# Nanobody variants against an anti-sigma factor antagonist

The target was an anti-sigma factor antagonist from Eubacteriales.

Target sequence: MLDINMKENGKELTVELKGELNVGTSPELEQALKGKLEEVDKLIFDLSGLEYISSAGLRVLLFSHQTVSKNGTMIIRNLTDEVKDIFEVTGFSDAMNIE

Starting nanobody, numbered sequentially along the chain: QVQLVESGGGSVQAGGSLRLSCAASGSVSSVEIYGWFRQAPGKEREGVAALDRDGRPLYYANSVKGRFTVSLDNAKNTVYLQMNSLKPEDTALYYCAAQTIFKFYVELPENYDYWGQGTQVTVSA

Backbone model:
Amino acid sequence: MLDINMKENGKELTVELKGELNVGTSPELEQALKGKLEEVDKLIFDLSGLEYISSAGLRVLLFSHQTVSKNGTMIIRNLTDEVKDIFEVTGFSDAMNIE
Amino acid sequence: QVQLVESGGGSVQAGGSLRLSCAASGSVSSVEIYGWFRQAPGKEREGVAALDRDGRPLYYANSVKGRFTVSLDNAKNTVYLQMNSLKPEDTALYYCAAQTIFKFYVELPENYDYWGQGTQVTVSA
């Protein structure tokens, strides 16, 4: 189960995630982001409700980072302990702007 | 437990094309990322291209963008590197590699656990 809430404010896009980002739910996030990342200067993922992320979910975040980084900045906020551990093992902690 | 065997290397004139293949076997369902690397004489091994297990390209070196295309045939567990508009500077030993634990920096050779033996590509002026 994944709940996605998107808030647009000018060229800033905030994406709040609740639940799990896994092989079954990652396509929902990809679809929600389609066409939106090229327009923004700042992309914020609020992961305070995200209980788990798989490699499928990490690939969506990687693609988002690559797309936004061409003209803007991607920020990760509010990592849970389990997602933080996954970010550390996979190198995302070193690569991402985490607040 | 992943074996990788490259093929398709050879000699071509500048401006020509080659298609490299990398046949993967063993525990292929555990692979997260396939990468192509190359090493010219006297140089360090460098990332050329990478894609994920679903065939999505994740990386191309700037020197090959627009000329090289990486792809995956999951039915055959085979990764391809289509190399067009080849230049003498592309001369190198080309390696296929695989990660079983996804790492953010897919262009770095140290993030790959399994390697093929390489296939030589030689591009004459």

All structures and outcomes here were computed predictions, and none was measured in a laboratory.

## Arg56 to Glu and Lys103 to Asn

These replacements, in the binder's CDR2 and CDR3, were predicted to be deleterious. Glu56 lost arginine's salt bridge to target Glu30, which it would be expected to repel. Lys103 had hydrogen-bonded to the target's Val89 backbone and rested against Thr90, whereas the shorter Asn103 only grazed that stretch. Binder Arg53 also stopped packing against target Arg59.

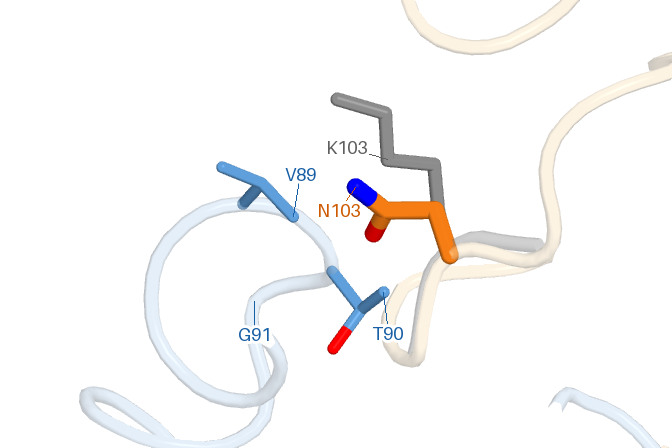
Lys103 to Asn, with the old side chain gray, the new one orange and target Val89, Thr90 and Gly91 blue. These views use one predicted model apiece and draw its polar contacts as dashes; the text goes by what most predictions agree on, which may be fewer bonds.

## Arg53 to Ser, Arg56 to Tyr and Tyr105 to Asn

This variant ranked far lower than the parent sequence, still the starting design. The original residues had met target Arg59, Glu30 and Ala95, respectively. No reliable binding pose emerged, so the loss could not be traced to a particular contact.

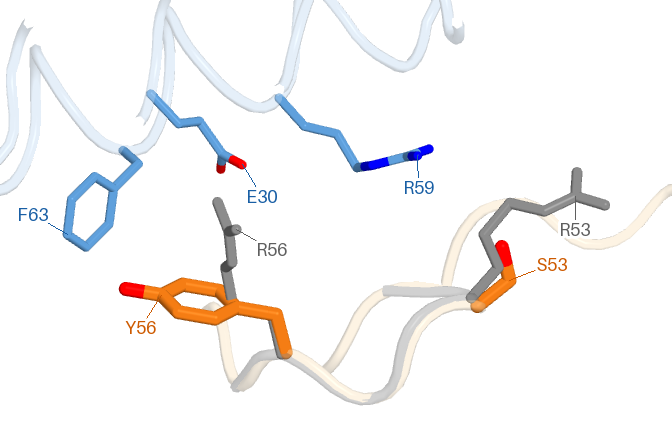
Arg56 to Tyr and Arg53 to Ser, overlaid on the parent pose near target Glu30, Arg59 and Phe63.

## Arg53 to Leu and Phe102 to Arg

The pair was predicted to be strongly deleterious, and the nanobody could not be placed with confidence. Arg53 had leaned on target Arg59, while Phe102 in CDR3 had nestled among target Leu58, Arg59, Leu62 and Phe92. Arginine probably suited that largely hydrophobic, already positive site poorly.

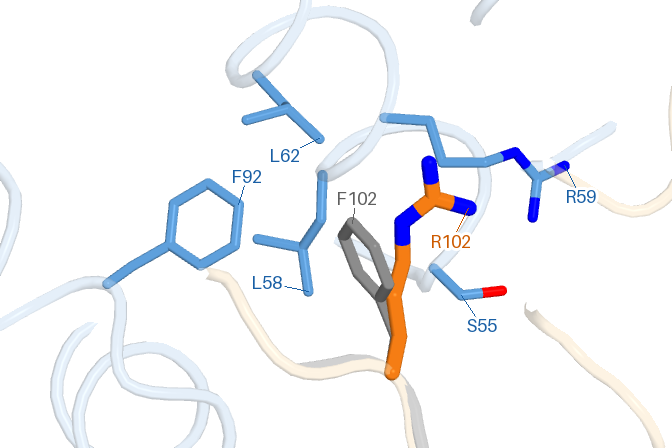
Phe102 to Arg, overlaid on the parent pose among target Leu58, Arg59, Leu62 and Phe92.

## Thr100 to Pro and Val106 to Leu

With these CDR3 replacements, the variant ranked higher and became the parent sequence. Neither original residue had steadily touched the target, nor did Pro100, and Leu106 only brushed target Leu62. Binder Phe102 gained packing against target Ser55. Meanwhile, target Arg59 lost its salt bridge with binder Glu32 and its packing with Arg53, and lay near the binder's like-charged Arg56. These mixed changes did not explain the gain, although proline may have stiffened the loop favorably.

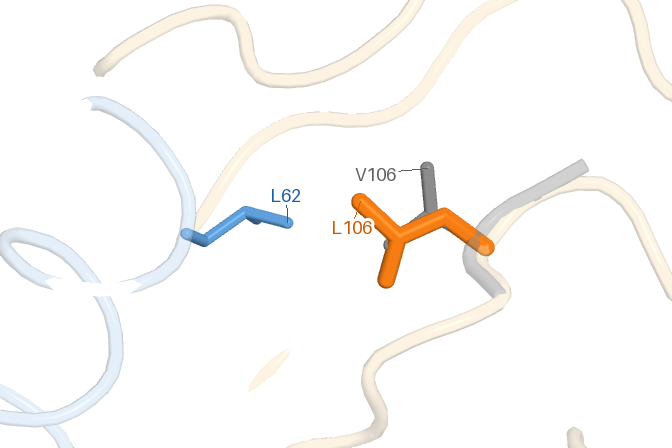
Val106 to Leu beside target Leu62.

## Arg53 to Gln, Phe102 to Gly and Phe104 to Gln

This combination ranked far lower than the new parent sequence and gave no dependable pose. Arg53 had only skimmed target Arg59, so losing the aromatic rings was the likelier cause. Alongside Phe102, binder Phe104 had packed against target Leu62, His65, Phe92, Ala95 and Met96, with a backbone-to-backbone hydrogen bond to Thr90. Glycine and glutamine offered little to cover this mostly nonpolar surface.

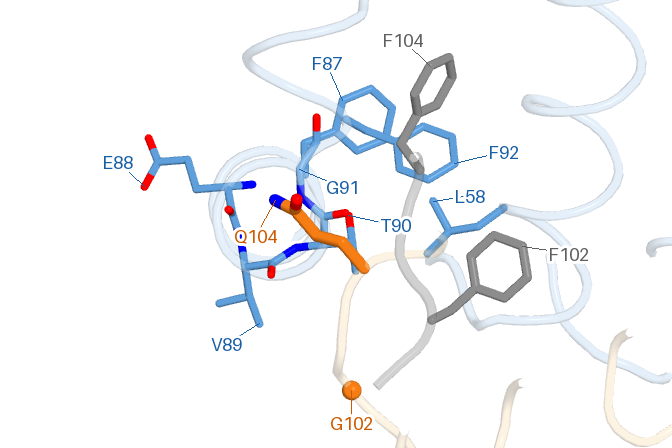
Phe104 to Gln and Phe102 to Gly, overlaid on the parent pose near target Leu58, Thr90 and Phe92.

## Leu58 to Gln and Phe104 to His

The predicted effect was strongly deleterious, leaving the binding pose uncertain. Binder Leu58, in CDR2, had hydrogen-bonded to target Gln66 through its backbone, which glutamine could in principle also do. That suggested, without isolating it, that the smaller, more polar histidine ring was a poor substitute for Phe104.

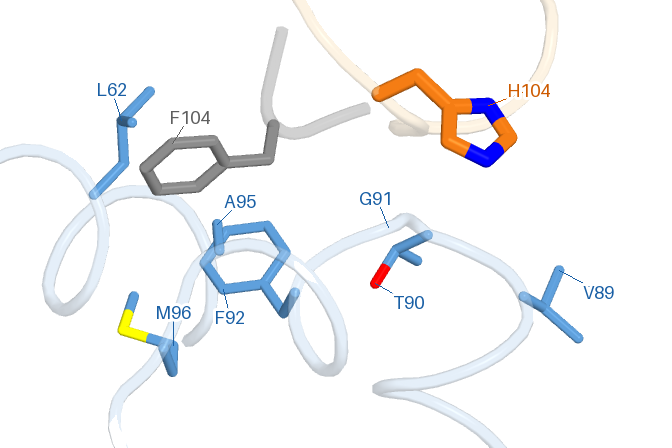
Phe104 to His, overlaid on the parent pose near target Leu62, Phe92, Ala95 and Met96.

## Ile101 to Val and Tyr105 to Ile

These CDR3 replacements ranked far lower. Ile101 had rested on target Val89 and Tyr105 on target Ala95, but neither successor held a steady contact. Both new side chains were hydrophobic, so the problem was plausibly their shorter reach.

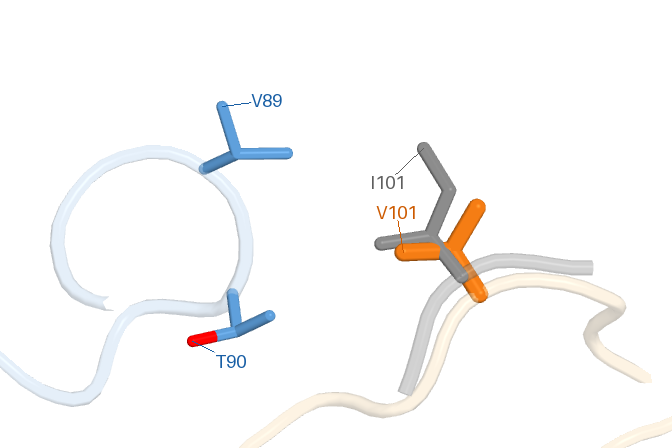
Ile101 to Val near target Val89 and Thr90.

## Glu32 to Tyr and Lys103 to Thr

Together, these were predicted to be strongly deleterious, with no trustworthy pose. Glu32 in CDR1 had hydrogen-bonded to target Ser55, and Lys103 had lain against target Thr90. A bulky ring may have disrupted the former contact, or a short, branched side chain the latter.

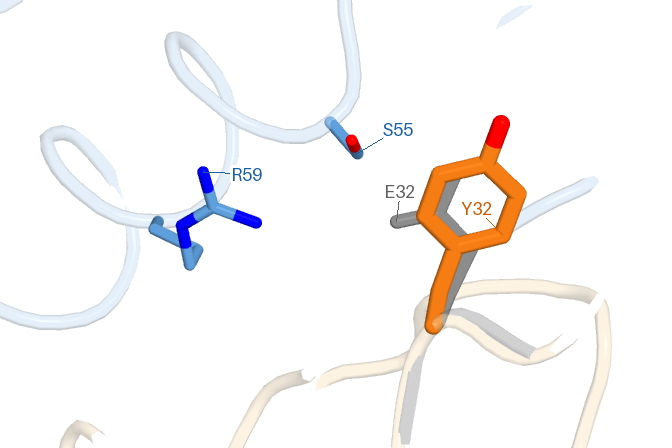
Glu32 to Tyr, overlaid on the parent pose beside target Ser55 and Arg59.

## Asp52 to Glu, Arg53 to Asn and Phe104 to Trp

The variant ranked far lower, a drop its contacts did not explain. Glu52 kept the salt bridge and packing with target Arg59, Asn53 lost only a glancing touch there, and Trp104 retained phenylalanine's partners. The larger side chains may have fitted less comfortably.

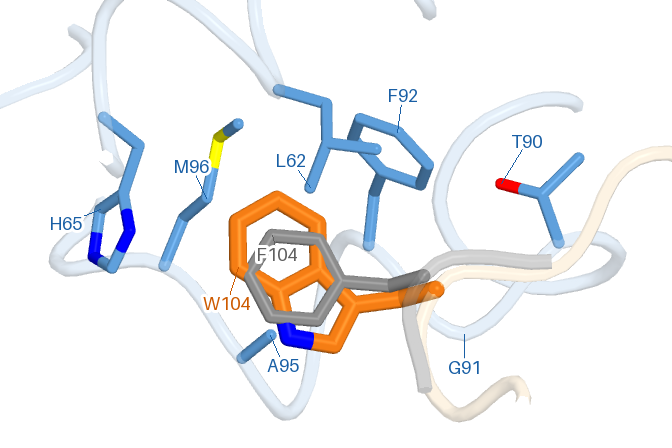
Phe104 to Trp among target Leu62, His65, Phe92, Ala95 and Met96.

## Arg56 to Tyr, Pro57 to Ala and Tyr105 to Trp

This set was predicted to be beneficial and was carried forward. Tyr56 gave up the salt bridge to target Glu30 but packed against target Arg59 and Phe63, perhaps also relieving repulsion between the arginines. Ala57 lightly touched target Phe63, where proline had made no steady contact, and Trp105 kept an aromatic ring on target Ala95. Tyr56 had earlier appeared in a much lower-ranked variant, so the accompanying replacements evidently mattered.

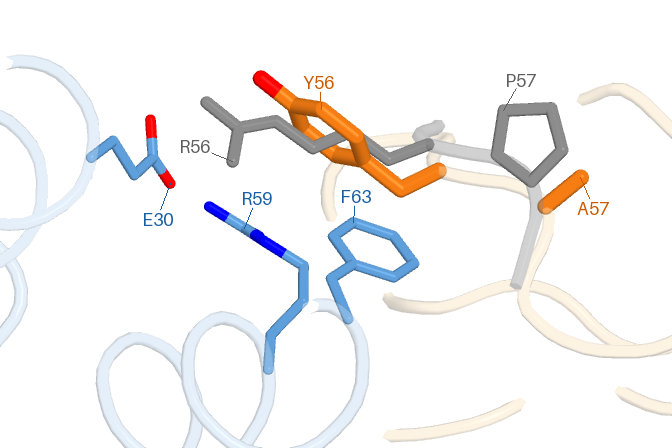
Arg56 to Tyr and Pro57 to Ala near target Glu30, Arg59 and Phe63.

## Lys103 to Arg and Phe104 to Ile

Against the updated parent sequence, this pair ranked far lower and had no convincing pose. Arginine preserved the charge but perhaps not lysine's fit against target Val89 and Thr90. Isoleucine remained hydrophobic but lacked the flat ring that had met target Leu62 and Phe92.

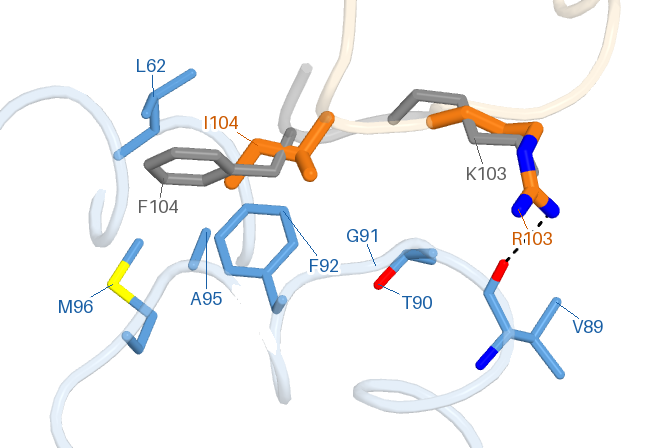
Phe104 to Ile and Lys103 to Arg near target Leu62, Val89, Thr90 and Phe92.

## Asp54 to Tyr and Tyr56 to Met

These CDR2 replacements were predicted to be strongly deleterious. Met56 still packed against target Arg59 and Phe63, whereas Tyr54 lost aspartate's salt bridge to Arg59 and found no lasting contact. The missing charge pair was therefore the more likely cause.

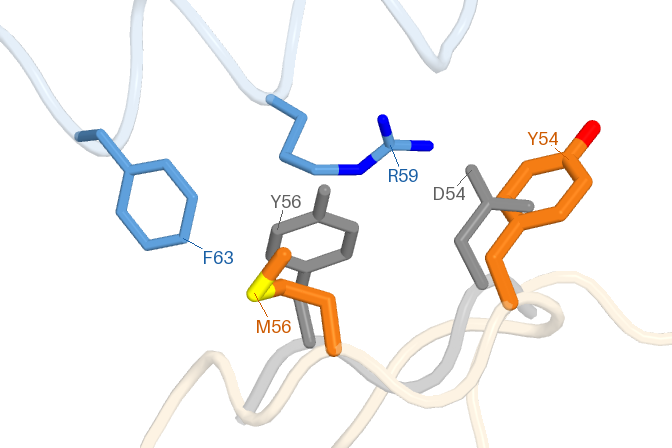
Tyr56 to Met and Asp54 to Tyr beside target Arg59 and Phe63.

## Asp54 to Glu and Leu106 to Ile

This chemically conservative variant ranked lower. Glu54 merely grazed target Arg59 instead of forming a salt bridge, and Ile106 lost the faint contact with target Leu62. The acid's placement seemed to matter as well as its charge.

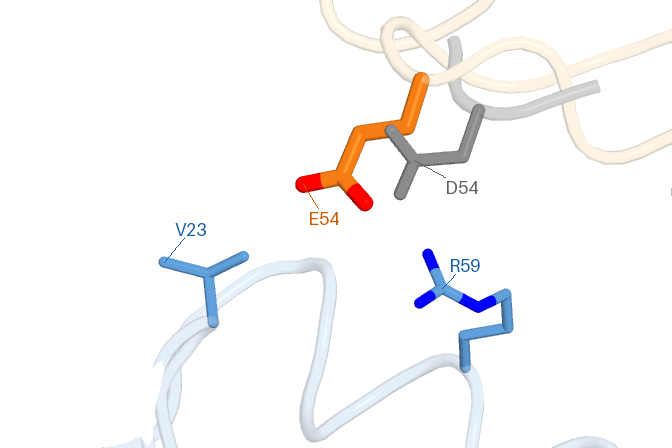
Asp54 to Glu near target Val23 and Arg59.

## Ile101 to Leu and Phe104 to Ile

A strongly deleterious effect was predicted, and the complex could not be modelled reliably. Leucine changed the branching of a side chain that had rested on target Val89. Isoleucine again removed the ring from the patch around target Phe92, a plausible but unisolated cause.

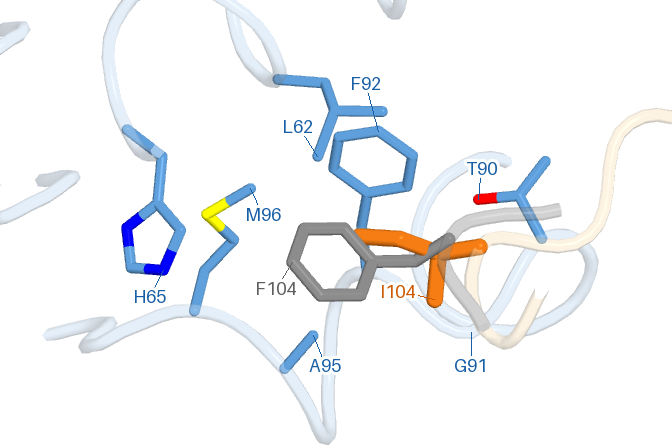
Phe104 to Ile among target Leu62, His65, Phe92 and Met96.

## Asp54 to Lys and Phe104 to Trp

The pair ranked far lower, with no credible pose. Lysine put a positive charge where aspartate had paired with target Arg59, probably turning attraction into repulsion. Tryptophan may also have crowded phenylalanine's site.

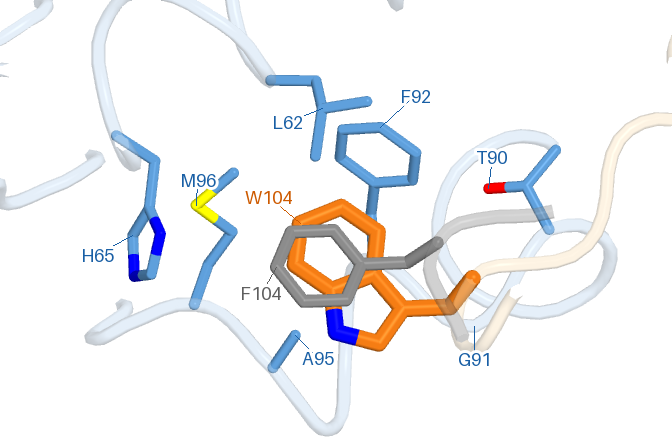
Phe104 to Trp, overlaid on the parent pose among target Leu62, His65, Phe92 and Met96.

## Val28 to Thr and Gln99 to Asn

These replacements, in CDR1 and CDR3, were predicted to be beneficial and entered the parent sequence. Neither position steadily touched the target before or after, so the contacts offered no explanation. An indirect effect on loop shape was possible.

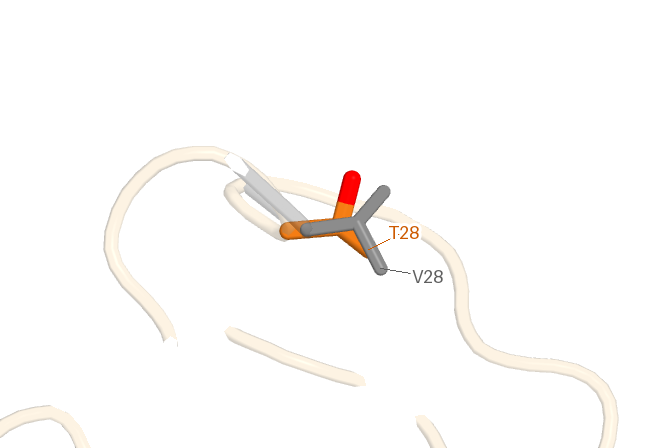
Val28 to Thr, with no target residue close enough to draw.

## Asp52 to Tyr and Phe102 to Lys

This variant ranked far lower and could not be confidently positioned. Tyr52 removed an acid that had paired with target Arg59, while Lys102 substituted a positive charge for the ring between that arginine and target Leu58, Leu62 and Phe92. Either could have accounted for the drop.

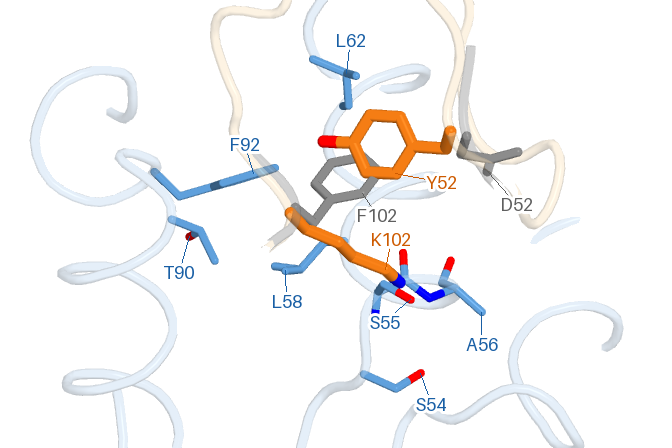
Phe102 to Lys and Asp52 to Tyr, overlaid on the parent pose near target Ser55, Leu58, Leu62 and Phe92.

## The final design and what the predictions favored

The best design ranked far higher than the start and had a confidently predicted interface. It carried Val28 to Thr, Arg56 to Tyr, Pro57 to Ala, Gln99 to Asn, Thr100 to Pro, Tyr105 to Trp and Val106 to Leu.

Final sequence: QVQLVESGGGSVQAGGSLRLSCAASGSTSSVEIYGWFRQAPGKEREGVAALDRDGYALYYANSVKGRFTVSLDNAKNTVYLQMNSLKPEDTALYYCAANPIFKFWLELPENYDYWGQGTQVTVSA

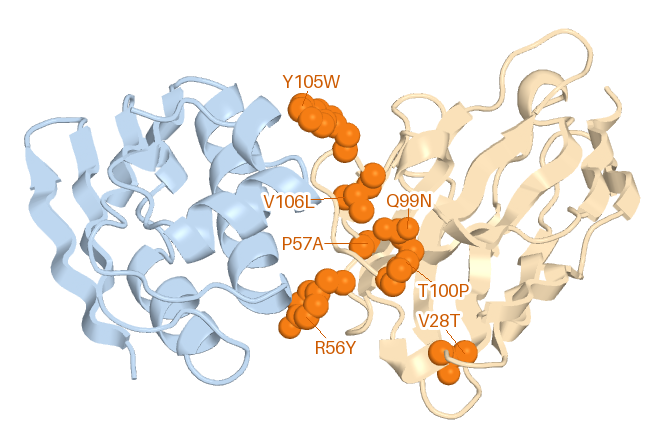
The final complex, with the target pale blue, the binder pale orange and side chains that differ from the start as orange spheres.

Because replacements always came in groups, preferences at single positions remained inferences. The predictions favored binder Phe102 and Phe104 on the helical, hydrophobic surface around target Leu62 and Phe92, and every variant replacing either ranked far lower. Beside them, they favored Ile101, Lys103 against target Val89 and Thr90, and an aromatic residue at 105, where tryptophan finally covered target Gly91, Asp94 and Ala95.

Target Arg59 was best served by the binder's short acids, Asp52 and Asp54, with Tyr56 and Leu58 packed alongside, while binder Glu32 hydrogen-bonded to target Ser55. The predictions argued against adding positive charge near target Arg59, lengthening or removing those aspartates, and exchanging either phenylalanine for a polar, aliphatic or bulkier side chain.